The target is the bacterial endoribonuclease YoeB.

Target sequence: MWKIDFSQRVLKDAKKIKSANLDSNLKDLLDILKVNPYQPPYEKLSGNLKKYYSRRINIQHRLVYSIDEENQVIKVVSIWSHINKS

Starting minibinder: MSEREIKIAFGYFVKENLYGAVKEAEGKDLTEEEGDKLSKLMAKVINEFLSENPVSDELLEYFVELVFSQLNDLADGSAEEVFDNFIKELQ

Here is the predicted structure of the unmutated complex.
Amino acid sequence: MWKIDFSQRVLKDAKKIKSANLDSNLKDLLDILKVNPYQPPYEKLSGNLKKYYSRRINIQHRLVYSIDEENQVIKVVSIWSHINKS
Amino acid sequence: MSEREIKIAFGYFVKENLYGAVKEAEGKDLTEEEGDKLSKLMAKVINEFLSENPVSDELLEYFVELVFSQLNDLADGSAEEVFDNFIKELQ
């Protein structure tokens, strides 16, 4: 029902942090969002960023996205990891 | 200011306000609480810049995308390298 759009940076970053756990949990989350992008839990950003949402994919990863209701598109602008390896 | 000048100013503003937190995160697996705190700080820094420097929706999205992706780049380098690359990308 809703379409998922990924930015070029997200596609690049997903390849860098690729894991089987991320792939499966992301797929499950995207399937939920395609039905209802407002289904909790999520955090809505504040101020000038109030059209953006943040939610966990798993223990280690978060998704940042916006919702375009007019076109029924969920635009994923970031996937980021709590894990640092340097 | 031109878009280029705004992007350069954003790069230095973000570095000035986030470098310490990102450096502290270097070499760690953050807890959920630490990740939430850092996410809120990232949003706060972007909001502080935008209060003085309104931008198009497209540039705003670009800023959000770049800032919220910074920890991913620590997998490949140090905080110094991450912010050096962040600044270069905005120029």

Every structure and binding effect described here is computed, and none has been measured.

The first step is L50N/L60V/L71Y. In the starting binder, Leu50 rests against the target's Asn48, Leu60 against its Leu49 and Tyr52, and Leu71 against its Trp80. The modelled interface deteriorates sharply, so the starting design remains the parent. The variant has no reliable placement on the target. Lost hydrophobic packing is a plausible cause, though no single change can be blamed.

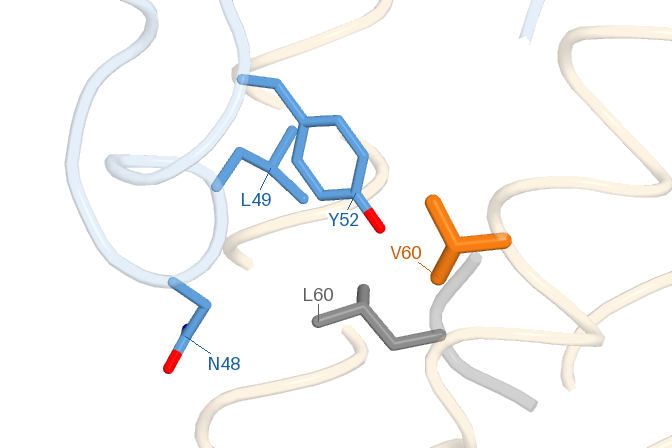
L60V on the parent's pose near target Asn48, Leu49 and Tyr52, with the old side chain gray, the new one orange and target residues blue. In every panel, a dashed line is a polar contact in that particular model; the discussion ignores those that don't recur across predictions.

Next comes D57F/L60A/S69T. Binder Asp57 forms a salt bridge with target Lys51, Leu60 covers target Leu49 and Tyr52, and Ser69 touches target Arg9 while hydrogen bonding to Asp13. Predicted affinity is far lower. The binding mode is uncertain, but removing a charge pair and most of a leucine together could account for the drop.

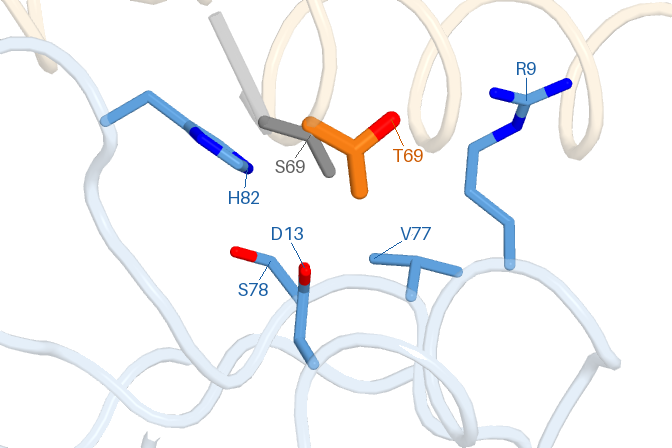
S69T with target Arg9, Asp13 and Ser78.

L50F enlarges a residue in the binder's second helix that leans on target Asn48. The change is predicted to be harmful. Phe50 still meets Asn48, and binder Leu38 gains contact with target Trp80, but binder Leu60 and Glu61 lose target Tyr52 and Lys75, respectively. The ring may nudge the neighbouring helix out of position.

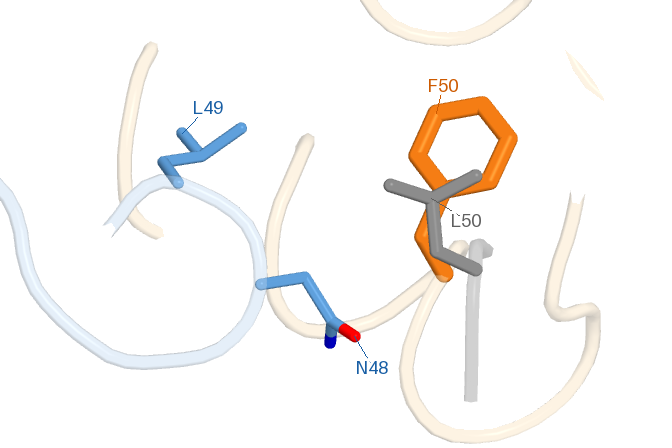
L50F beside target Asn48 and Leu49.

L30F/T31V/V64R alters a loop and the third helix. Binder Leu30 packs against target His82 and shares a backbone hydrogen bond with it, Thr31 only grazes that histidine, and binder Val64 sits on target Tyr52. The variant scores far below the parent. Its contacts cannot be read with confidence, although a long, charged arginine seems a poor match for the nonpolar patch that valine faces.

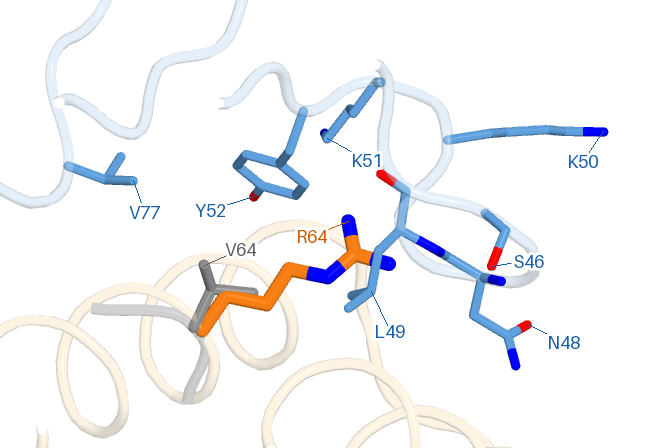
V64R on the parent's pose, near target Leu49, Lys51, Tyr52 and Val77.

N47E replaces a second-helix asparagine that hydrogen bonds to the target backbone at Ser46 and Asn48, and to the Asn48 side chain. Predicted affinity is lower. Glu47 merely lies against target Gly47, and a new contact between binder Leu38 and target Trp80 does not compensate. Glutamate is probably too long to make the same bonds.

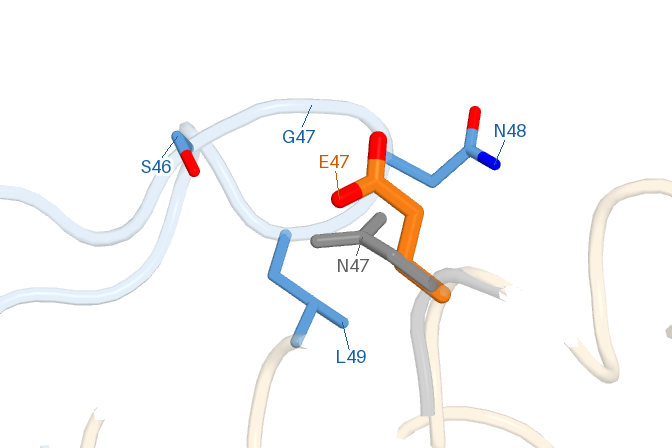
N47E facing the target loop from Ser46 to Leu49.

In the third helix, N72W changes a residue that hydrogen bonds to target Asp13 and the backbone of Ile79 and Ser81, while resting on Trp80. This is predicted to be damaging. Trp72 keeps only the Trp80 contact, suggesting that aromatic bulk cannot replace an amide able both to donate and to accept hydrogen bonds.

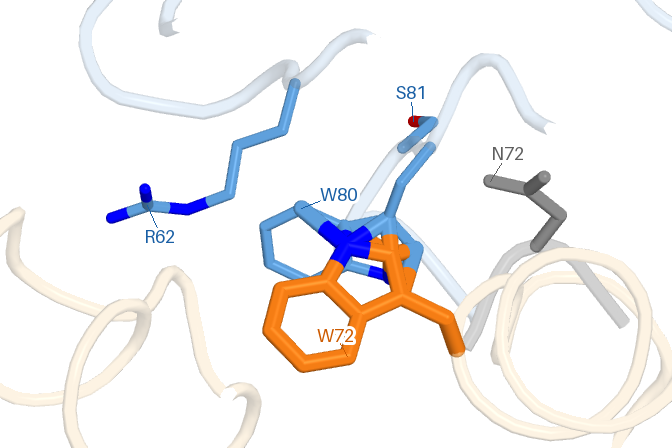
N72W with target Arg62, Trp80 and Ser81, the parent overlaid on the variant's pose.

N47S shortens the binder asparagine that bonds to target Ser46 and Asn48. The modelled interface deteriorates. Ser47 retains only the bond to the Asn48 backbone, and farther away binder Ser69 loses its bond to target Asp13. Serine may fall short where glutamate overshoots.

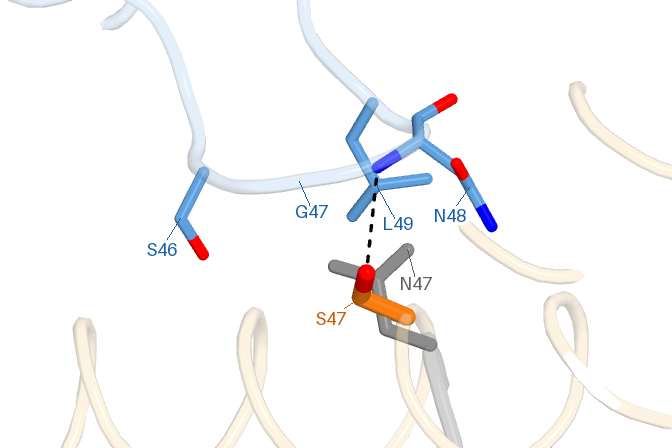
N47S next to target Ser46, Gly47 and Asn48.

The following step is S39M/D57W/V64I. Binder Ser39 touches target Trp80, Asp57 pairs with target Lys51, and Val64 contacts target Tyr52. The combination scores below the parent. No dependable pose emerges. Every replacement is larger, so crowding is possible, as is a cost from removing the salt bridge.

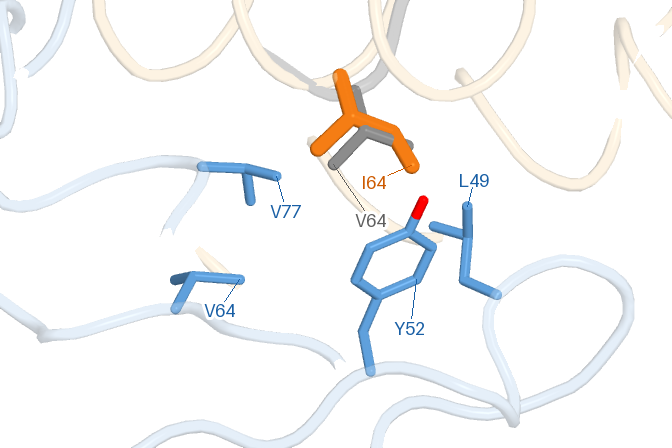
Binder change V64I among the target's Leu49, Tyr52, Val64 and Val77.

N72K puts a positive charge in place of the amide that bonds to target Asp13, Ile79 and Ser81. It is predicted to be harmful. Lys72 lies against target Lys16 and Ser81, with no salt bridge to Asp13. As with tryptophan, the likely cost is the missing hydrogen bond network.

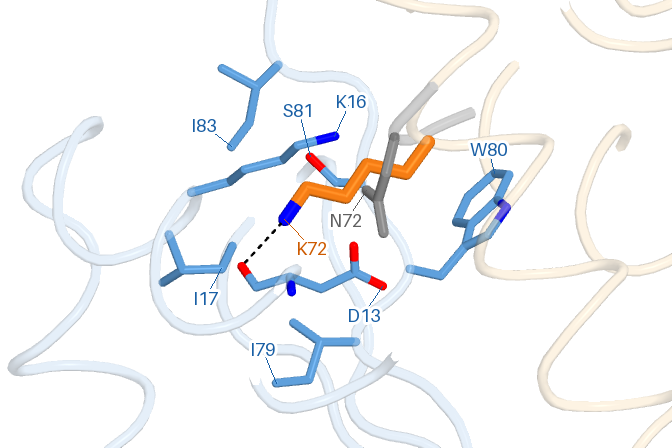
N72K with target Asp13, Lys16, Ile79 and Ser81.

L30Y/N47E/L50P changes the binder's contact with target His82 at Leu30, its bonds to target Ser46 and Asn48 at Asn47, and its packing against Asn48 at Leu50. Predicted affinity is much lower, and the starting design is still the parent. The variant cannot be placed with confidence. N47E is already unfavorable alone, and proline, which lacks a backbone amide hydrogen, may also disrupt the second helix.

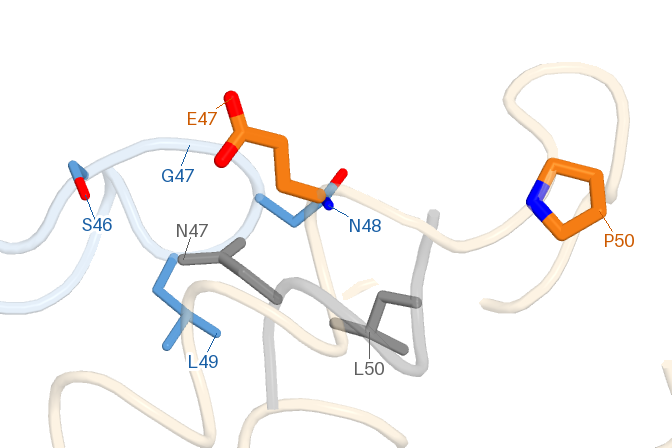
N47E and L50P on the parent's pose, beside target Ser46 through Leu49.

In F68W/D76Y/S78T, the original binder Phe68 nestles among the target's Leu45, Val64 and Trp80, Asp76 pairs with target Lys16, and binder Ser78 has no lasting partner. The set is predicted to be severely damaging. Without a trustworthy pose the reason is speculative: tryptophan may overfill the hydrophobic site, while tyrosine gives up a complementary charge.

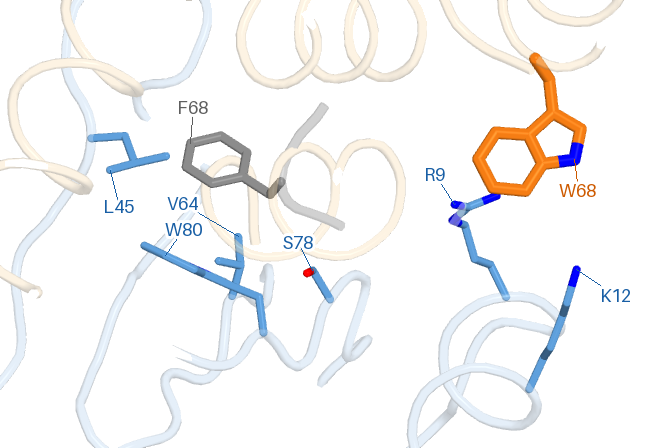
F68W on the parent's pose, with target Leu45, Val64 and Trp80.

V14I/N47D/Q70M follows. Binder Val14 and Gln70 make no stable contact with the target, whereas Asn47 bonds to target Ser46 and Asn48. The modelled interface improves, and this variant becomes the parent. Asp47 touches target Gly47 and bonds to both the backbone and side chain of Asn48. Binder Asp29, Ala43 and Ser51 gain contacts with target Lys85, Leu45 and Asn48, respectively, though others lapse, including binder Leu60 on target Leu49. Aspartate preserves asparagine's length, which may suit this loop, but its contribution cannot be separated from the accompanying changes.

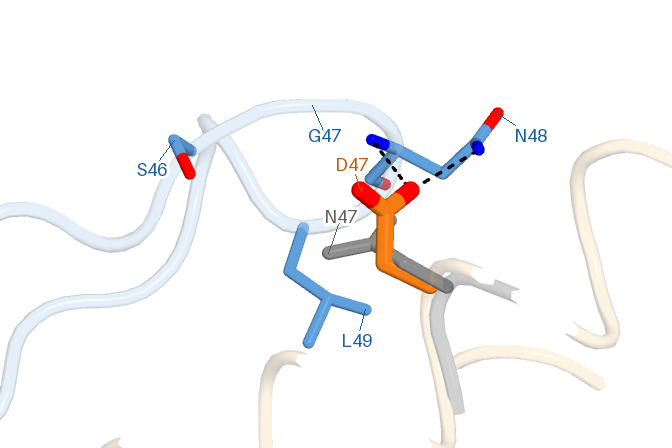
N47D alongside target Ser46, Gly47 and Asn48.

Y19G removes a first-helix side chain that has no persistent target contact. The change is predicted to be helpful and is carried forward. Gly19 also stays clear of the target. Binder Leu60 regains target Leu49, while binder Asn72 stops packing against target Asp13. These distant shifts do not explain the gain.

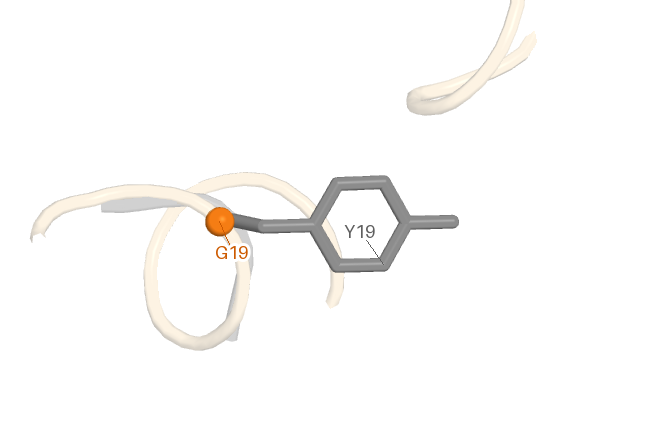
Y19G, with no target residue near enough to draw.

The next step is G35Y/D47E/E61D. Binder Gly35 lightly brushes target Arg62, Trp80 and His82, Asp47 bonds to target Asn48, and Glu61 rests on target Val77. This variant scores far below the parent. Tyr35 packs against Trp80 and His82, and Asp61 engages target Lys51 and Tyr52, but Glu47 makes none of aspartate's hydrogen bonds. Binder Asp29 also leaves target Ile83. The longer acid at position 47 and the bulk at position 35 may both contribute.

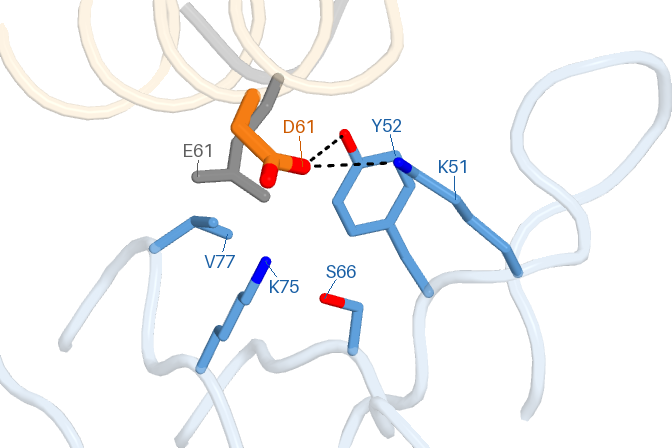
E61D with target Lys51, Tyr52, Lys75 and Val77.

M42G/I46V/L60D alters binder Met42, which touches target Trp80, Ile46, which touches target Leu49, and Leu60, which spans Leu49 and Tyr52. The modelled interface deteriorates greatly. Gly42 loses Trp80, Val46 keeps Leu49, and Asp60 forms a salt bridge with target Lys51 and a hydrogen bond with Tyr52. The new polar contacts apparently cannot repay the loss of buried hydrophobic surface.

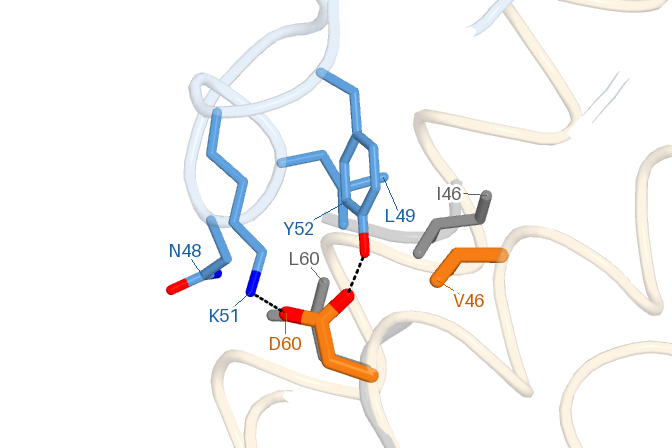
L60D and I46V near target Leu49, Lys51 and Tyr52.

G35E, on its own, adds an acid where the binder's second helix skims target Arg62, Trp80 and His82. It is predicted to be very harmful, and the parent stays. Glu35 nevertheless forms salt bridges with target Arg56 and Arg62 and touches Trp80, while binder Asp29 loses target Ile83 and Lys85. Together with the tyrosine variant, this suggests that a large side chain here disturbs the fit of the nearby binder loop, even when its own contacts look attractive.

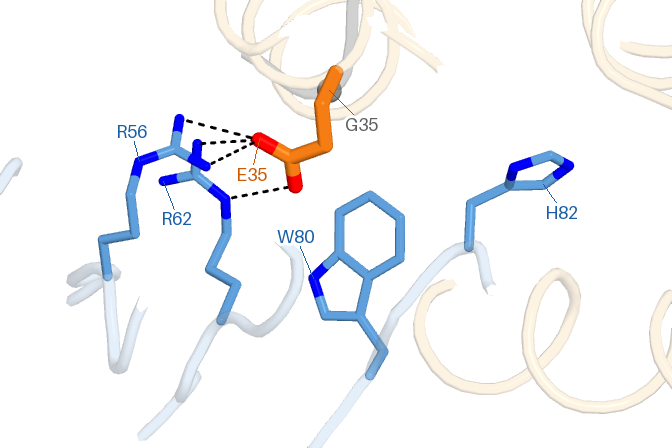
G35E among target Arg56, Arg62, Trp80 and His82.

G27K/M42L/D57E changes one position in each of three helices. In the parent, Gly27 makes only glancing contact with target Asn84 and Lys85, Met42 lies on target Trp80, and Asp57 now hardly reaches target Lys51. Predicted affinity is higher, and the changes are kept. Lys27 has no stable partner, Leu42 holds Trp80, and Glu57 forms a salt bridge with Lys51. Binder Glu32, Leu38 and Ser39 gain contacts with target Ile59, Trp80 and Ser54, respectively, although hydrogen bonds to target Asn84 are lost. Glutamate's reach and closer packing around Trp80 may both help, but neither is tested alone.

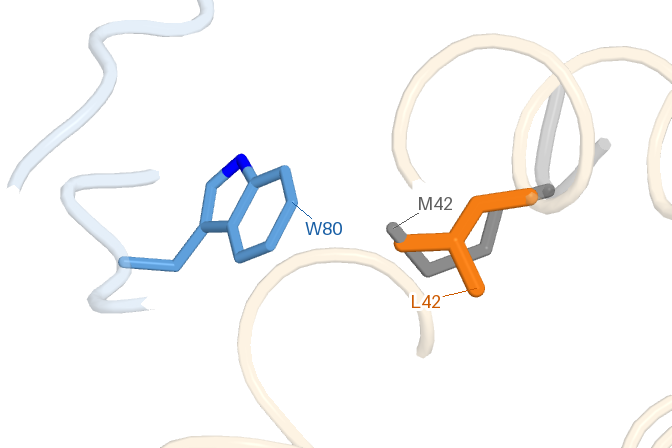
M42L beside target Trp80.

This last variant is the best design and scores far above the start, carrying V14I/Y19G/G27K/M42L/N47D/D57E/Q70M.

Final sequence: MSEREIKIAFGYFIKENLGGAVKEAEKKDLTEEEGDKLSKLLAKVIDEFLSENPVSEELLEYFVELVFSMLNDLADGSAEEVFDNFIKELQ

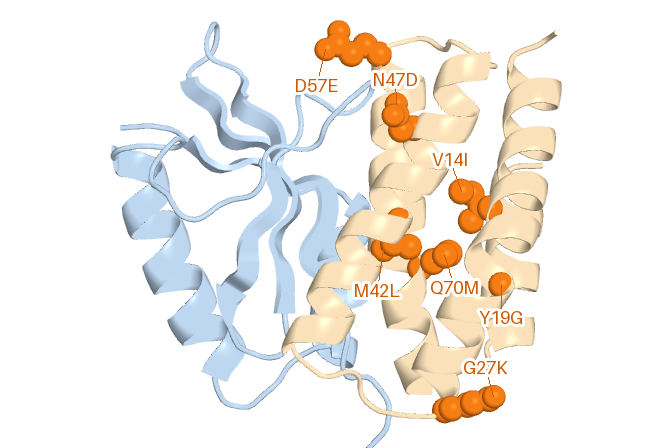
The whole final complex, with the target pale blue, the binder pale orange and side chains that differ from the start as orange spheres.

The predictions favor a binder whose second and third helices present a hydrophobic centre. Binder Leu38, Leu42, Phe68 and Leu71 gather around target Trp80, while binder Ile46, Leu60 and Val64 cover the patch formed by target Leu49, Tyr52 and Val77. On either side, they favor compact polar residues that bond to the target backbone: aspartate or asparagine at binder position 47, and asparagine at 72. Acids at the rim complement the target's positive charges, with binder Glu32 and Asp36 facing target Arg56 and Arg62, Glu57 facing target Lys51, and Asp73 and Asp76 facing target Lys16.

Single changes argue against glutamate or serine at binder position 47, tryptophan or lysine at 72, phenylalanine at 50, and glutamate in place of Gly35. Combined changes suggest, less directly, avoiding a smaller or charged residue at 60, arginine at 64, tryptophan at 68 and proline in the second helix. In these models, an added salt bridge is a poor trade when it comes with lost hydrophobic packing or a crowded point of close approach.